Shaping a minibinder against a Venturia lipid transfer protein

The target is the phosphatidylglycerol/phosphatidylinositol transfer protein from Venturia: MRFSSALLFTAITSAIALPTEVEEREVNKVHPLTYKSCGSTSDVLHVDSITLDHNPPIHGSNTIKVSGNLREAVTEGTKIAIRVKAGFLTVYHKELDLCDLAKSKMGMSCPIPAGQLDIKKEFEIPKRIPHANVKVALSGKLPNGKRLTCYNMDVGV

The starting binder is a helical miniprotein of 89 residues: MLDEITEEDKERLYKILDEMKDKEEREGYEIIMRASLGDEEAVKEAVEIAAELAKKENLSKDMREMILFFALYLGDDEEGRKLLEEKFN

A model of the two together, with the target as the first chain:
């Protein structure tokens, strides 16, 4: 399944347009990305924007871009936590070493200097994963105890 | 990831399962749920069932969320990632 077929688009449109559809024909709409800070102005990272080349993301290749500013350097020992929920289910929950990710995924070594931060990352969604809306909680903490960031996001996949 | 599933969550999952009207959907949901909750013997069967269900149009919201939960459960280790790539592409 590399792409949604024209037949699938036709079936969805017909189900929505027909007033005689059964009560179980609820179209599970997937939503564009929205995000909101759960942190404060004193957080080390201020996010200016999060953008997707496909919004909501498509099944296949996607690109996310994050723009922001660091008040101070990101140093070794900085952790990020990512929790993803679909409905009430926590479908992913990991604490990750930010500097390891920066090096392995973006070729950036810590310390990452204070100032403007621009991240571009490609990611793949498998073609057969069913559509669902997810809630993503992202937070981070520096080794000195200061909060890096806190964001809550909603997005369809 | 398993330490995020509470006893309350399990009760909610079983309630969803008991309320499913479609027999095929209920049987598939149960197998996928058990695999996702750690029944390693169910994993291979759950992969096949989830992959077939994922082809269907108009899956219930609960089934779509359960299949997503399972796919991310599979992706937690290398063997599961291979199964995910093989069956869900």
């Amino acid at each position: 399944m590399r792409f949604s077929s024209a037949l699938l688009f036709t079936a969805i449109t017909s189900a929505i347009a027909l007033p005689t559809e059964v009560e179980e024909r609820e179209v599970n709409k997937v939503h564009p990305l929205t995000y909101k800070s759960c942190g404060s102005t004193s957080d080390v990272l201020h996010v200016d924007s999060i953008t997707l080349d496909h919004n909501p993301p498509i099944h296949g290749s996607n690109t996310i871009k994050v723009s922001g500013n660091l008040r101070e350097a990101v140093t070794e020992g900085t952790k990020i936590a990512i929790r993803v929920k679909a409905g009430f289910l926590t479908v992913y929950h990991k604490e990750l070493d930010l500097c390891d990710l920066a090096k392995s995924k973006m070729g950036m070594s810590c310390p990452i200097p204070a100032g403007q931060l621009d991240i571009k990352k490609e990611f793949e969604i498998p073609k057969r994963i069913p559509h669902a809306n997810v809630k993503v909680a992202l937070s981070g903490k520096l080794p000195n105890g200061k909060r890096l960031t806190c964001y809550n996001m909603d997005v369809g996949v | 990831m398993l330490d995020e599933i509470t006893e309350e969550d399990k009760e909610r999952l079983y309630k969803i399962l008991d309320e499913m009207k479609d027999k095929e959907e209920r049987e598939g949901y149960e197998i996928i749920m058990r695999a996702s909750l750690g029944d390693e013997e169910a994993v291979k069967e759950a992969v096949e069932i989830a992959a077939e269900l994922a082809k269907k149009e108009n899956l219930s919201k609960d089934m779509r969320e359960m299949i997503l939960f399972f796919a991310l459960y599979l992706g937690d280790d290398e063997e599961g990632r291979k199964l995910l790539e093989e069956k869900f592409n």

On the target, the site runs from a loop bearing Phe88 along a strand, Leu89 to Lys94, that mixes nonpolar and polar side chains. It also includes the loop from Pro126 to His131 and a helix bearing Asn28. Both chains have a Phe88, so watch which is meant.

All structures here are computed rather than measured, as is every verdict on whether a change strengthens, weakens or maintains binding. Each variant makes substitutions in the working design, the best binder so far, and is compared with it.

Problem: What happens with aspartate in place of Glu4?

Solution: The variant ranks better and becomes the working design. Either acid in this binder loop rests against target Thr90 and His93 and hydrogen-bonds to His93. Elsewhere, binder Lys55 gains contact with target Arg128. The shorter side chain may hold the same partners with less flexibility.

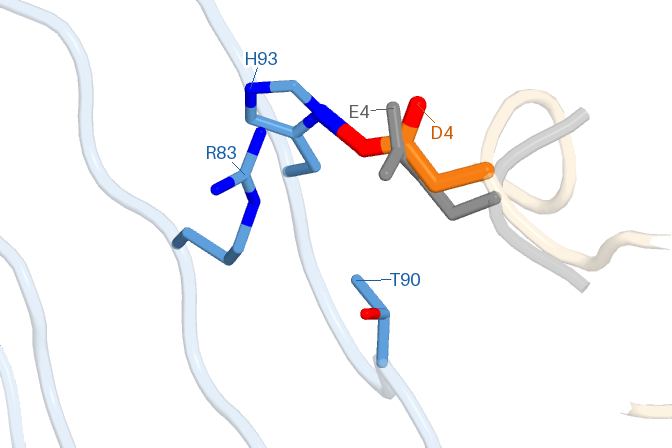
Aspartate in place of Glu4 near target Arg83, Thr90 and His93, with the old side chain gray, the new one orange and target residues blue. Dashes in these pictures mark polar contacts in a single prediction; the discussion ignores those that don't recur across predictions.

Problem: How does the binder fare with aspartate in place of Leu13 and glutamine in place of Phe88?

Solution: It ranks far worse, and no reliable complex is predicted. Leu13, in the binder's first helix, had covered target Phe88 and Leu89, while binder Phe88 lay against target Arg128 and shared a backbone hydrogen bond with it. A charge on a greasy patch is a plausible cost, but either substitution could be responsible.

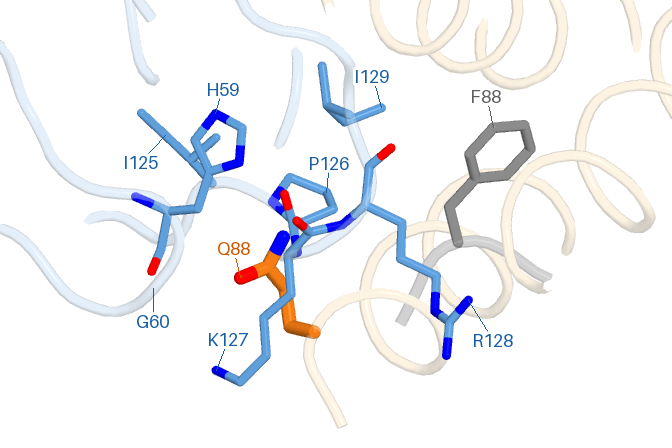
Glutamine in place of binder Phe88, overlaid on the earlier pose near target Pro126, Lys127 and Arg128.

Problem: What about glutamate in place of Arg12?

Solution: This ranks far worse. The first-helix position still touches target Phe88, but the binder shifts and its Lys55 leaves target Arg128. Arginine's long, positive side chain probably suits an aromatic ring better than a carboxylate does.

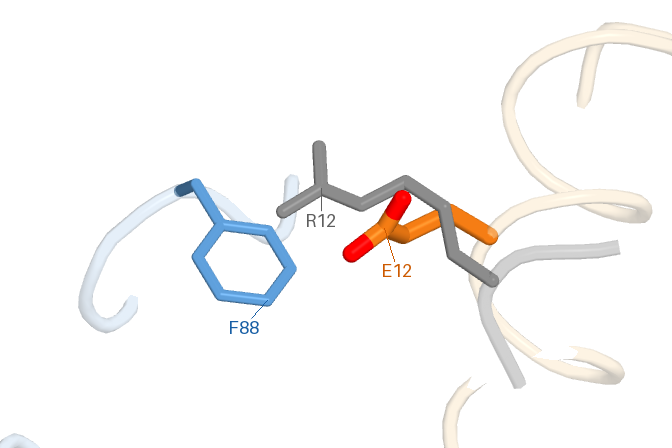
Glutamate in place of Arg12, beside target Phe88.

Problem: What follows from asparagine in place of Asp4 and threonine in place of Leu59?

Solution: The pair ranks far worse, leaving the binder's placement uncertain. Binder Asp4 had engaged target Thr90 and His93, whereas Leu59, in another binder loop, only grazed target Asn28. Losing the charge may matter, or the leucine may support the binder's fold.

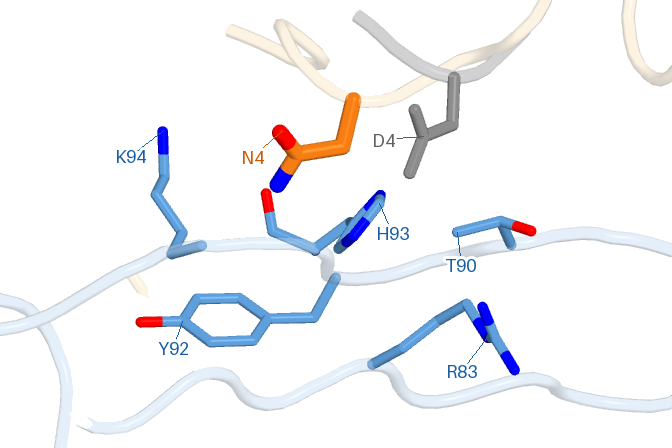
Asparagine in place of Asp4, near target Arg83, Thr90 and His93.

Problem: How do alanine in place of Lys61 and glutamate in place of Asp76 compare?

Solution: Together they rank worse. Both sit in the binder's fourth helix. The pose moves, binder Ala61 meets target Arg25, and binder position 76 trades its salt bridge with target Lys94 for contact with target Phe3. The lost bridge may explain the decline, though neither substitution is tested alone.

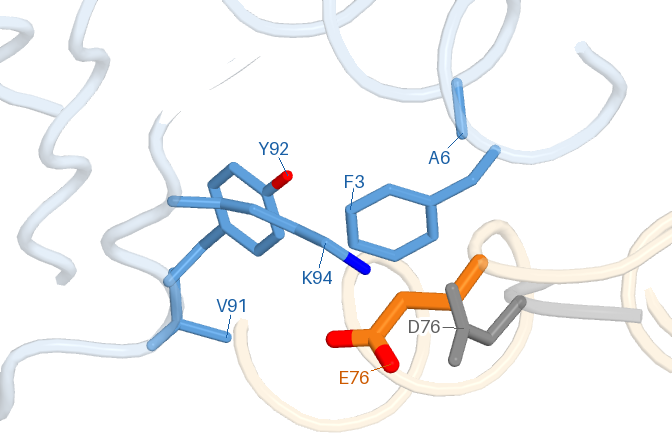
Glutamate in place of Asp76, with target Phe3, Tyr92 and Lys94.

Problem: What comes of alanine in place of Phe69 and isoleucine in place of Leu72?

Solution: The result ranks better, and both substitutions carry forward. On the fourth helix, binder position 69 gives up target Leu89 but keeps Val91, while binder Ile72 touches target Tyr92 as well as Val91. The binder resettles, bringing its Asn89 against target Pro126. Less bulk and different branching may together fit the helix more closely to the strand.

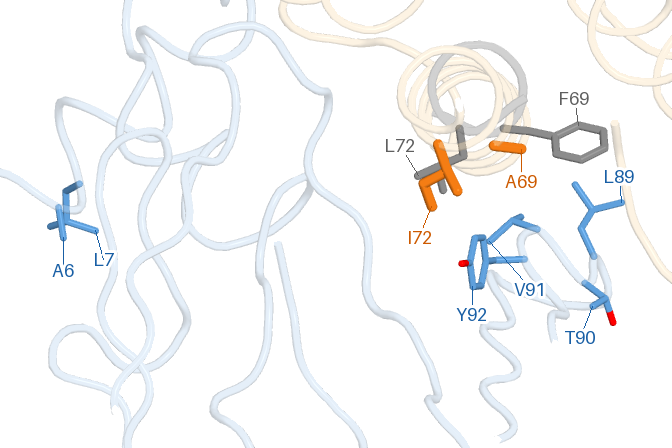
Alanine in place of Phe69 and isoleucine in place of Leu72, near target Leu89, Val91 and Tyr92.

Problem: Where do isoleucine in place of Ala54 and glutamate in place of Asp76 leave the design?

Solution: It ranks better, so both join the working design. Ile54, in the binder's third helix, meets target Arg128 and Pro130 as alanine did, perhaps filling the space more fully. The pose shifts, and this time binder Glu76 keeps the salt bridge to target Lys94. Glutamate is thus acceptable in this setting, but the credit cannot be divided.

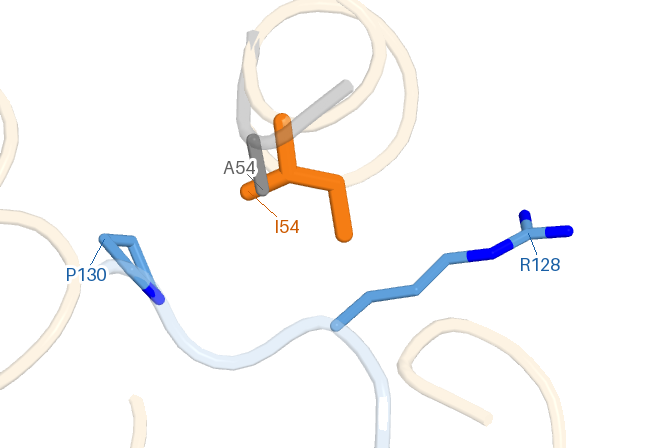
Isoleucine in place of Ala54, beside target Arg128 and Pro130.

Problem: What does leucine in place of Asp9 do?

Solution: The variant ranks worse. Leucine seems a natural partner for target Phe88 and preserves that contact, but the binder moves. Its Leu13 loses target Leu89, and its Arg64 loses a hydrogen bond to the backbone of target Val27. Those losses may outweigh any local gain.

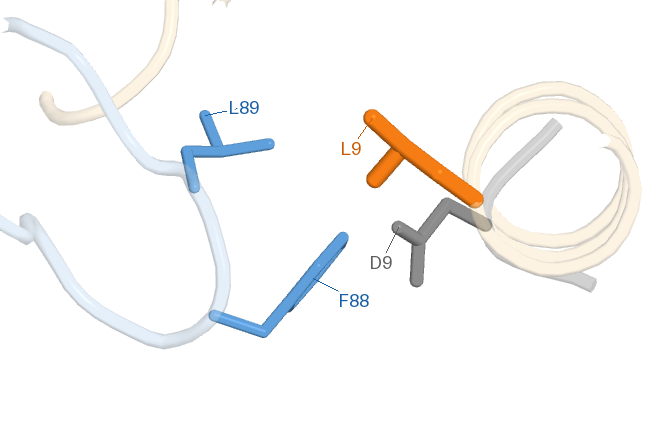
Leucine in place of Asp9, near target Phe88 and Leu89, with the old binder overlaid on the new pose.

Problem: How about lysine in place of Leu68 and glutamine in place of Asn89?

Solution: This pair ranks far worse and yields no dependable binding mode. Binder Leu68 had reached target Val157 from the fourth helix, while the binder's terminal Asn89 touched target Pro126 and hydrogen-bonded to the backbone of Lys127. Burying a charge is probably costly, and the longer amide may also fit poorly.

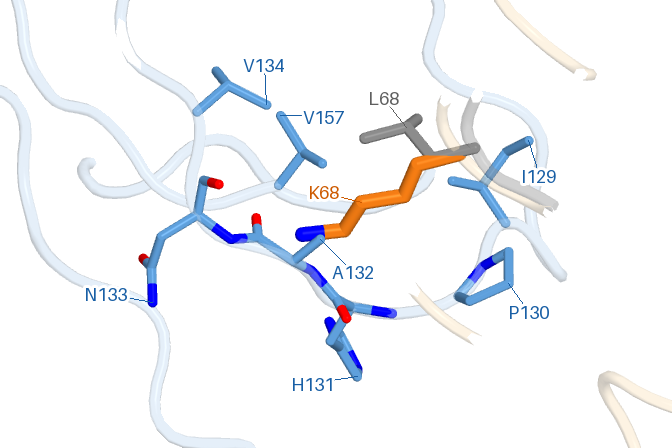
Lysine in place of Leu68, overlaid on the earlier pose near target Pro130, Val134 and Val157.

Problem: What is the effect of arginine in place of Met66 and methionine in place of Ile67?

Solution: The design ranks far worse, with no trustworthy arrangement of the chains. On the fourth helix, binder Met66 had only brushed target Leu89, while binder Ile67 sat against target Pro130. Arginine might disturb the binder's own packing, or flexible methionine might hold the proline less well.

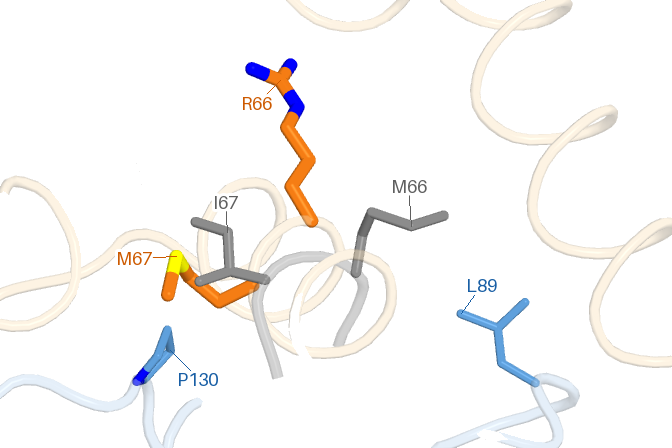
Arginine in place of Met66 and methionine in place of Ile67, overlaid on the earlier pose near target Leu89 and Pro130.

Problem: How does phenylalanine in place of Glu76 rank?

Solution: It ranks worse. The ring finds target Ile82, Tyr92 and Leu96, but the salt bridge to Lys94 disappears. Although the shifted binder gains other contacts, its Leu2 leaves target Leu89 and its Asp3 loses hydrogen bonds to the backbone of target Thr90 and His93. Extra nonpolar contact apparently does not repay these losses.

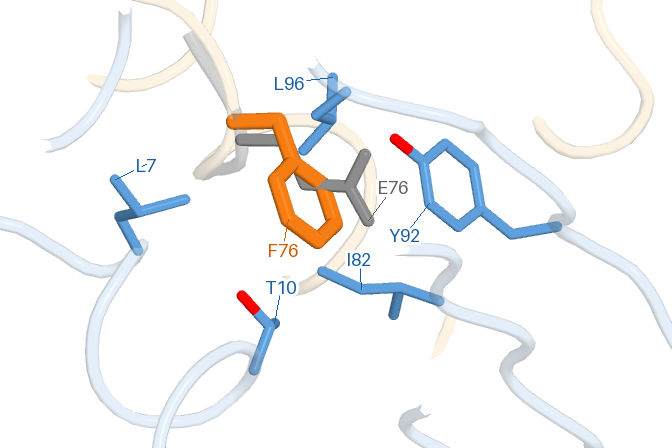
Phenylalanine in place of Glu76, near target Ile82, Tyr92 and Leu96, with the old binder overlaid on the new pose.

Problem: What results from asparagine in place of Arg64 and tyrosine in place of Ile67?

Solution: The combination ranks far worse. Both fourth-helix positions still touch target Pro130, but arginine's hydrogen bonds to target Asn28 and the backbone of Val27 and His131 vanish. As the pose changes, binder Ile54 loses target Pro130 and binder Ile72 loses target Tyr92. Asparagine is probably too short to span the gap, and tyrosine may add crowding.

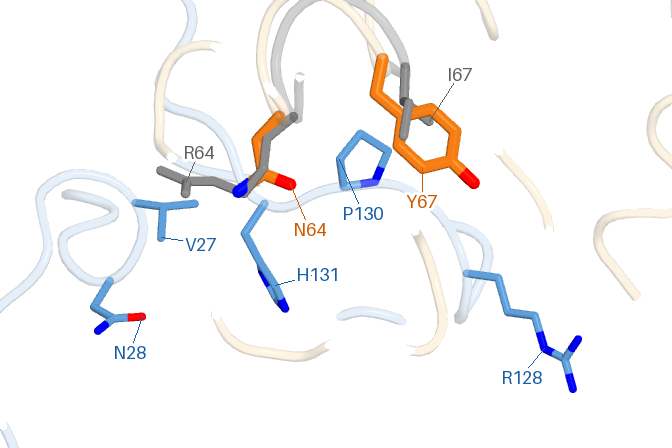
Asparagine in place of Arg64 and tyrosine in place of Ile67, near target Val27, Asn28, Pro130 and His131.

Problem: And leucine in place of Arg64, alone?

Solution: It too ranks far worse, and the binder cannot be placed with confidence. This variant isolates position 64. A leucine side chain makes no hydrogen bonds, supporting the inference that arginine's polar link between the target's helix and loop matters.

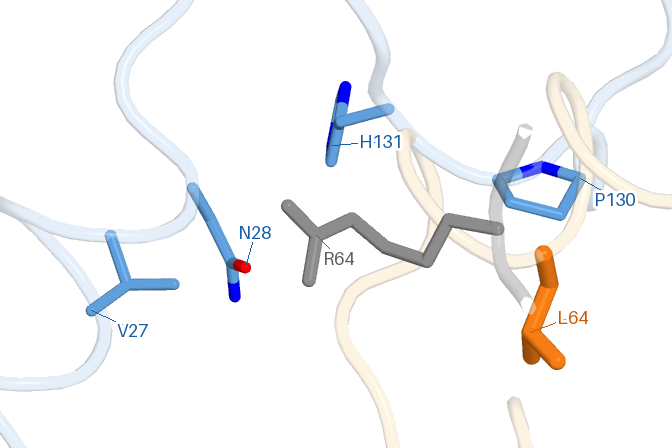
Leucine in place of Arg64, overlaid on the earlier pose near target Val27, Asn28, Pro130 and His131.

Problem: What happens with tryptophan in place of Ile16?

Solution: The variant ranks far worse. Isoleucine had leaned on target Phe88 from the first helix, but tryptophan finds no lasting partner. The binder shifts, and its Arg64 loses the hydrogen bond to target Val27. The large ring probably cannot fit where isoleucine did.

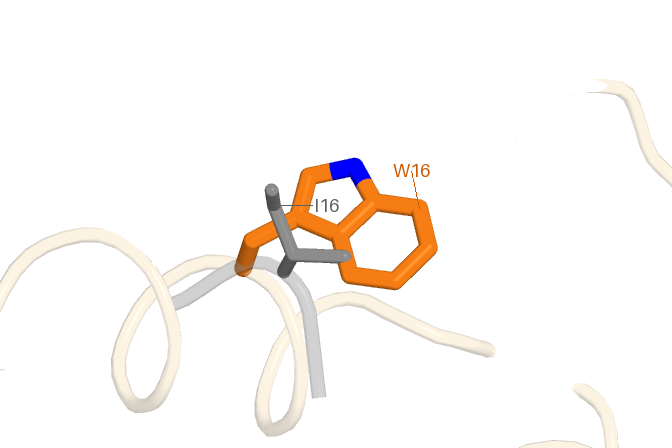
Tryptophan in place of Ile16, with the old binder overlaid on the new pose and no target residue near enough to draw.

Problem: How does the binder respond to glutamate in place of Ile72 and tryptophan in place of Phe88?

Solution: It ranks far worse, without a convincing predicted complex. Binder Ile72 had covered target Val91 and Tyr92, a surface likely to disfavor a charge. Binder Phe88 made backbone hydrogen bonds with target Lys127 and Arg128, which a larger ring might disturb. Either substitution could contribute.

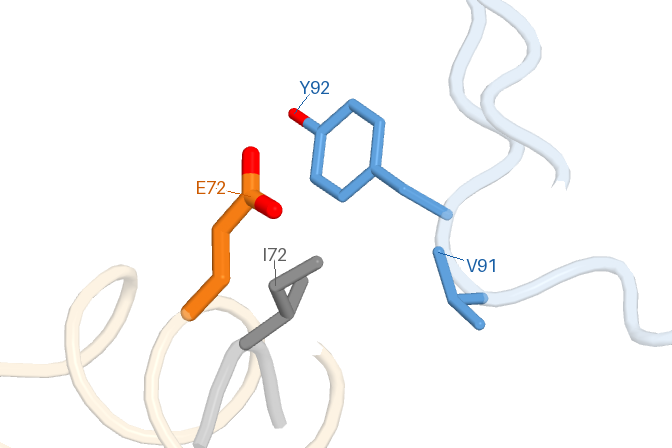
Glutamate in place of Ile72, overlaid on the earlier pose near target Val91 and Tyr92.

The best design carries Asp4, Ile54, Ala69, Ile72 and Glu76, ranks far better than the start and has a confidently predicted interface: MLDDITEEDKERLYKILDEMKDKEEREGYEIIMRASLGDEEAVKEAVEIAAELIKKENLSKDMREMILAFAIYLGEDEEGRKLLEEKFN

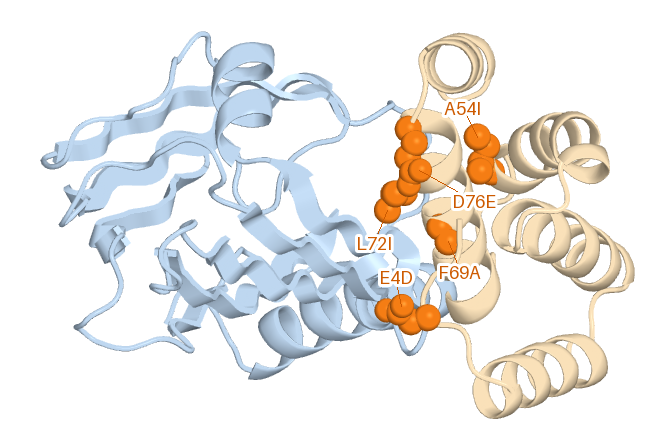
The whole final complex, with the target pale blue, the binder pale orange and side chains that differ from the start as orange spheres.

The predictions favor moderately sized nonpolar side chains on this target's greasy patches. Binder Leu13 and Ile16 meet target Phe88, binder Ile54 and Ile67 meet target Pro130, and binder Leu68 meets target Val157. Along the strand, the binder's small Ala69 and branched Ile72 together cover target Val91 and Tyr92. Much of this evidence comes from paired substitutions, so individual contributions remain uncertain.

They also favor specific polar partners: aspartate at binder position 4 for target His93 and, in the final model, Arg83; arginine at binder position 12 beside target Phe88; arginine at binder position 64 to link target Val27, Asn28 and His131; and an acid at binder position 76 for target Lys94. They argue against putting charges on the nonpolar patches, reversing the charge of binder Arg12, enlarging binder Ile16 to tryptophan, or exchanging binder Asp9, Arg64 or Glu76 for hydrophobic residues.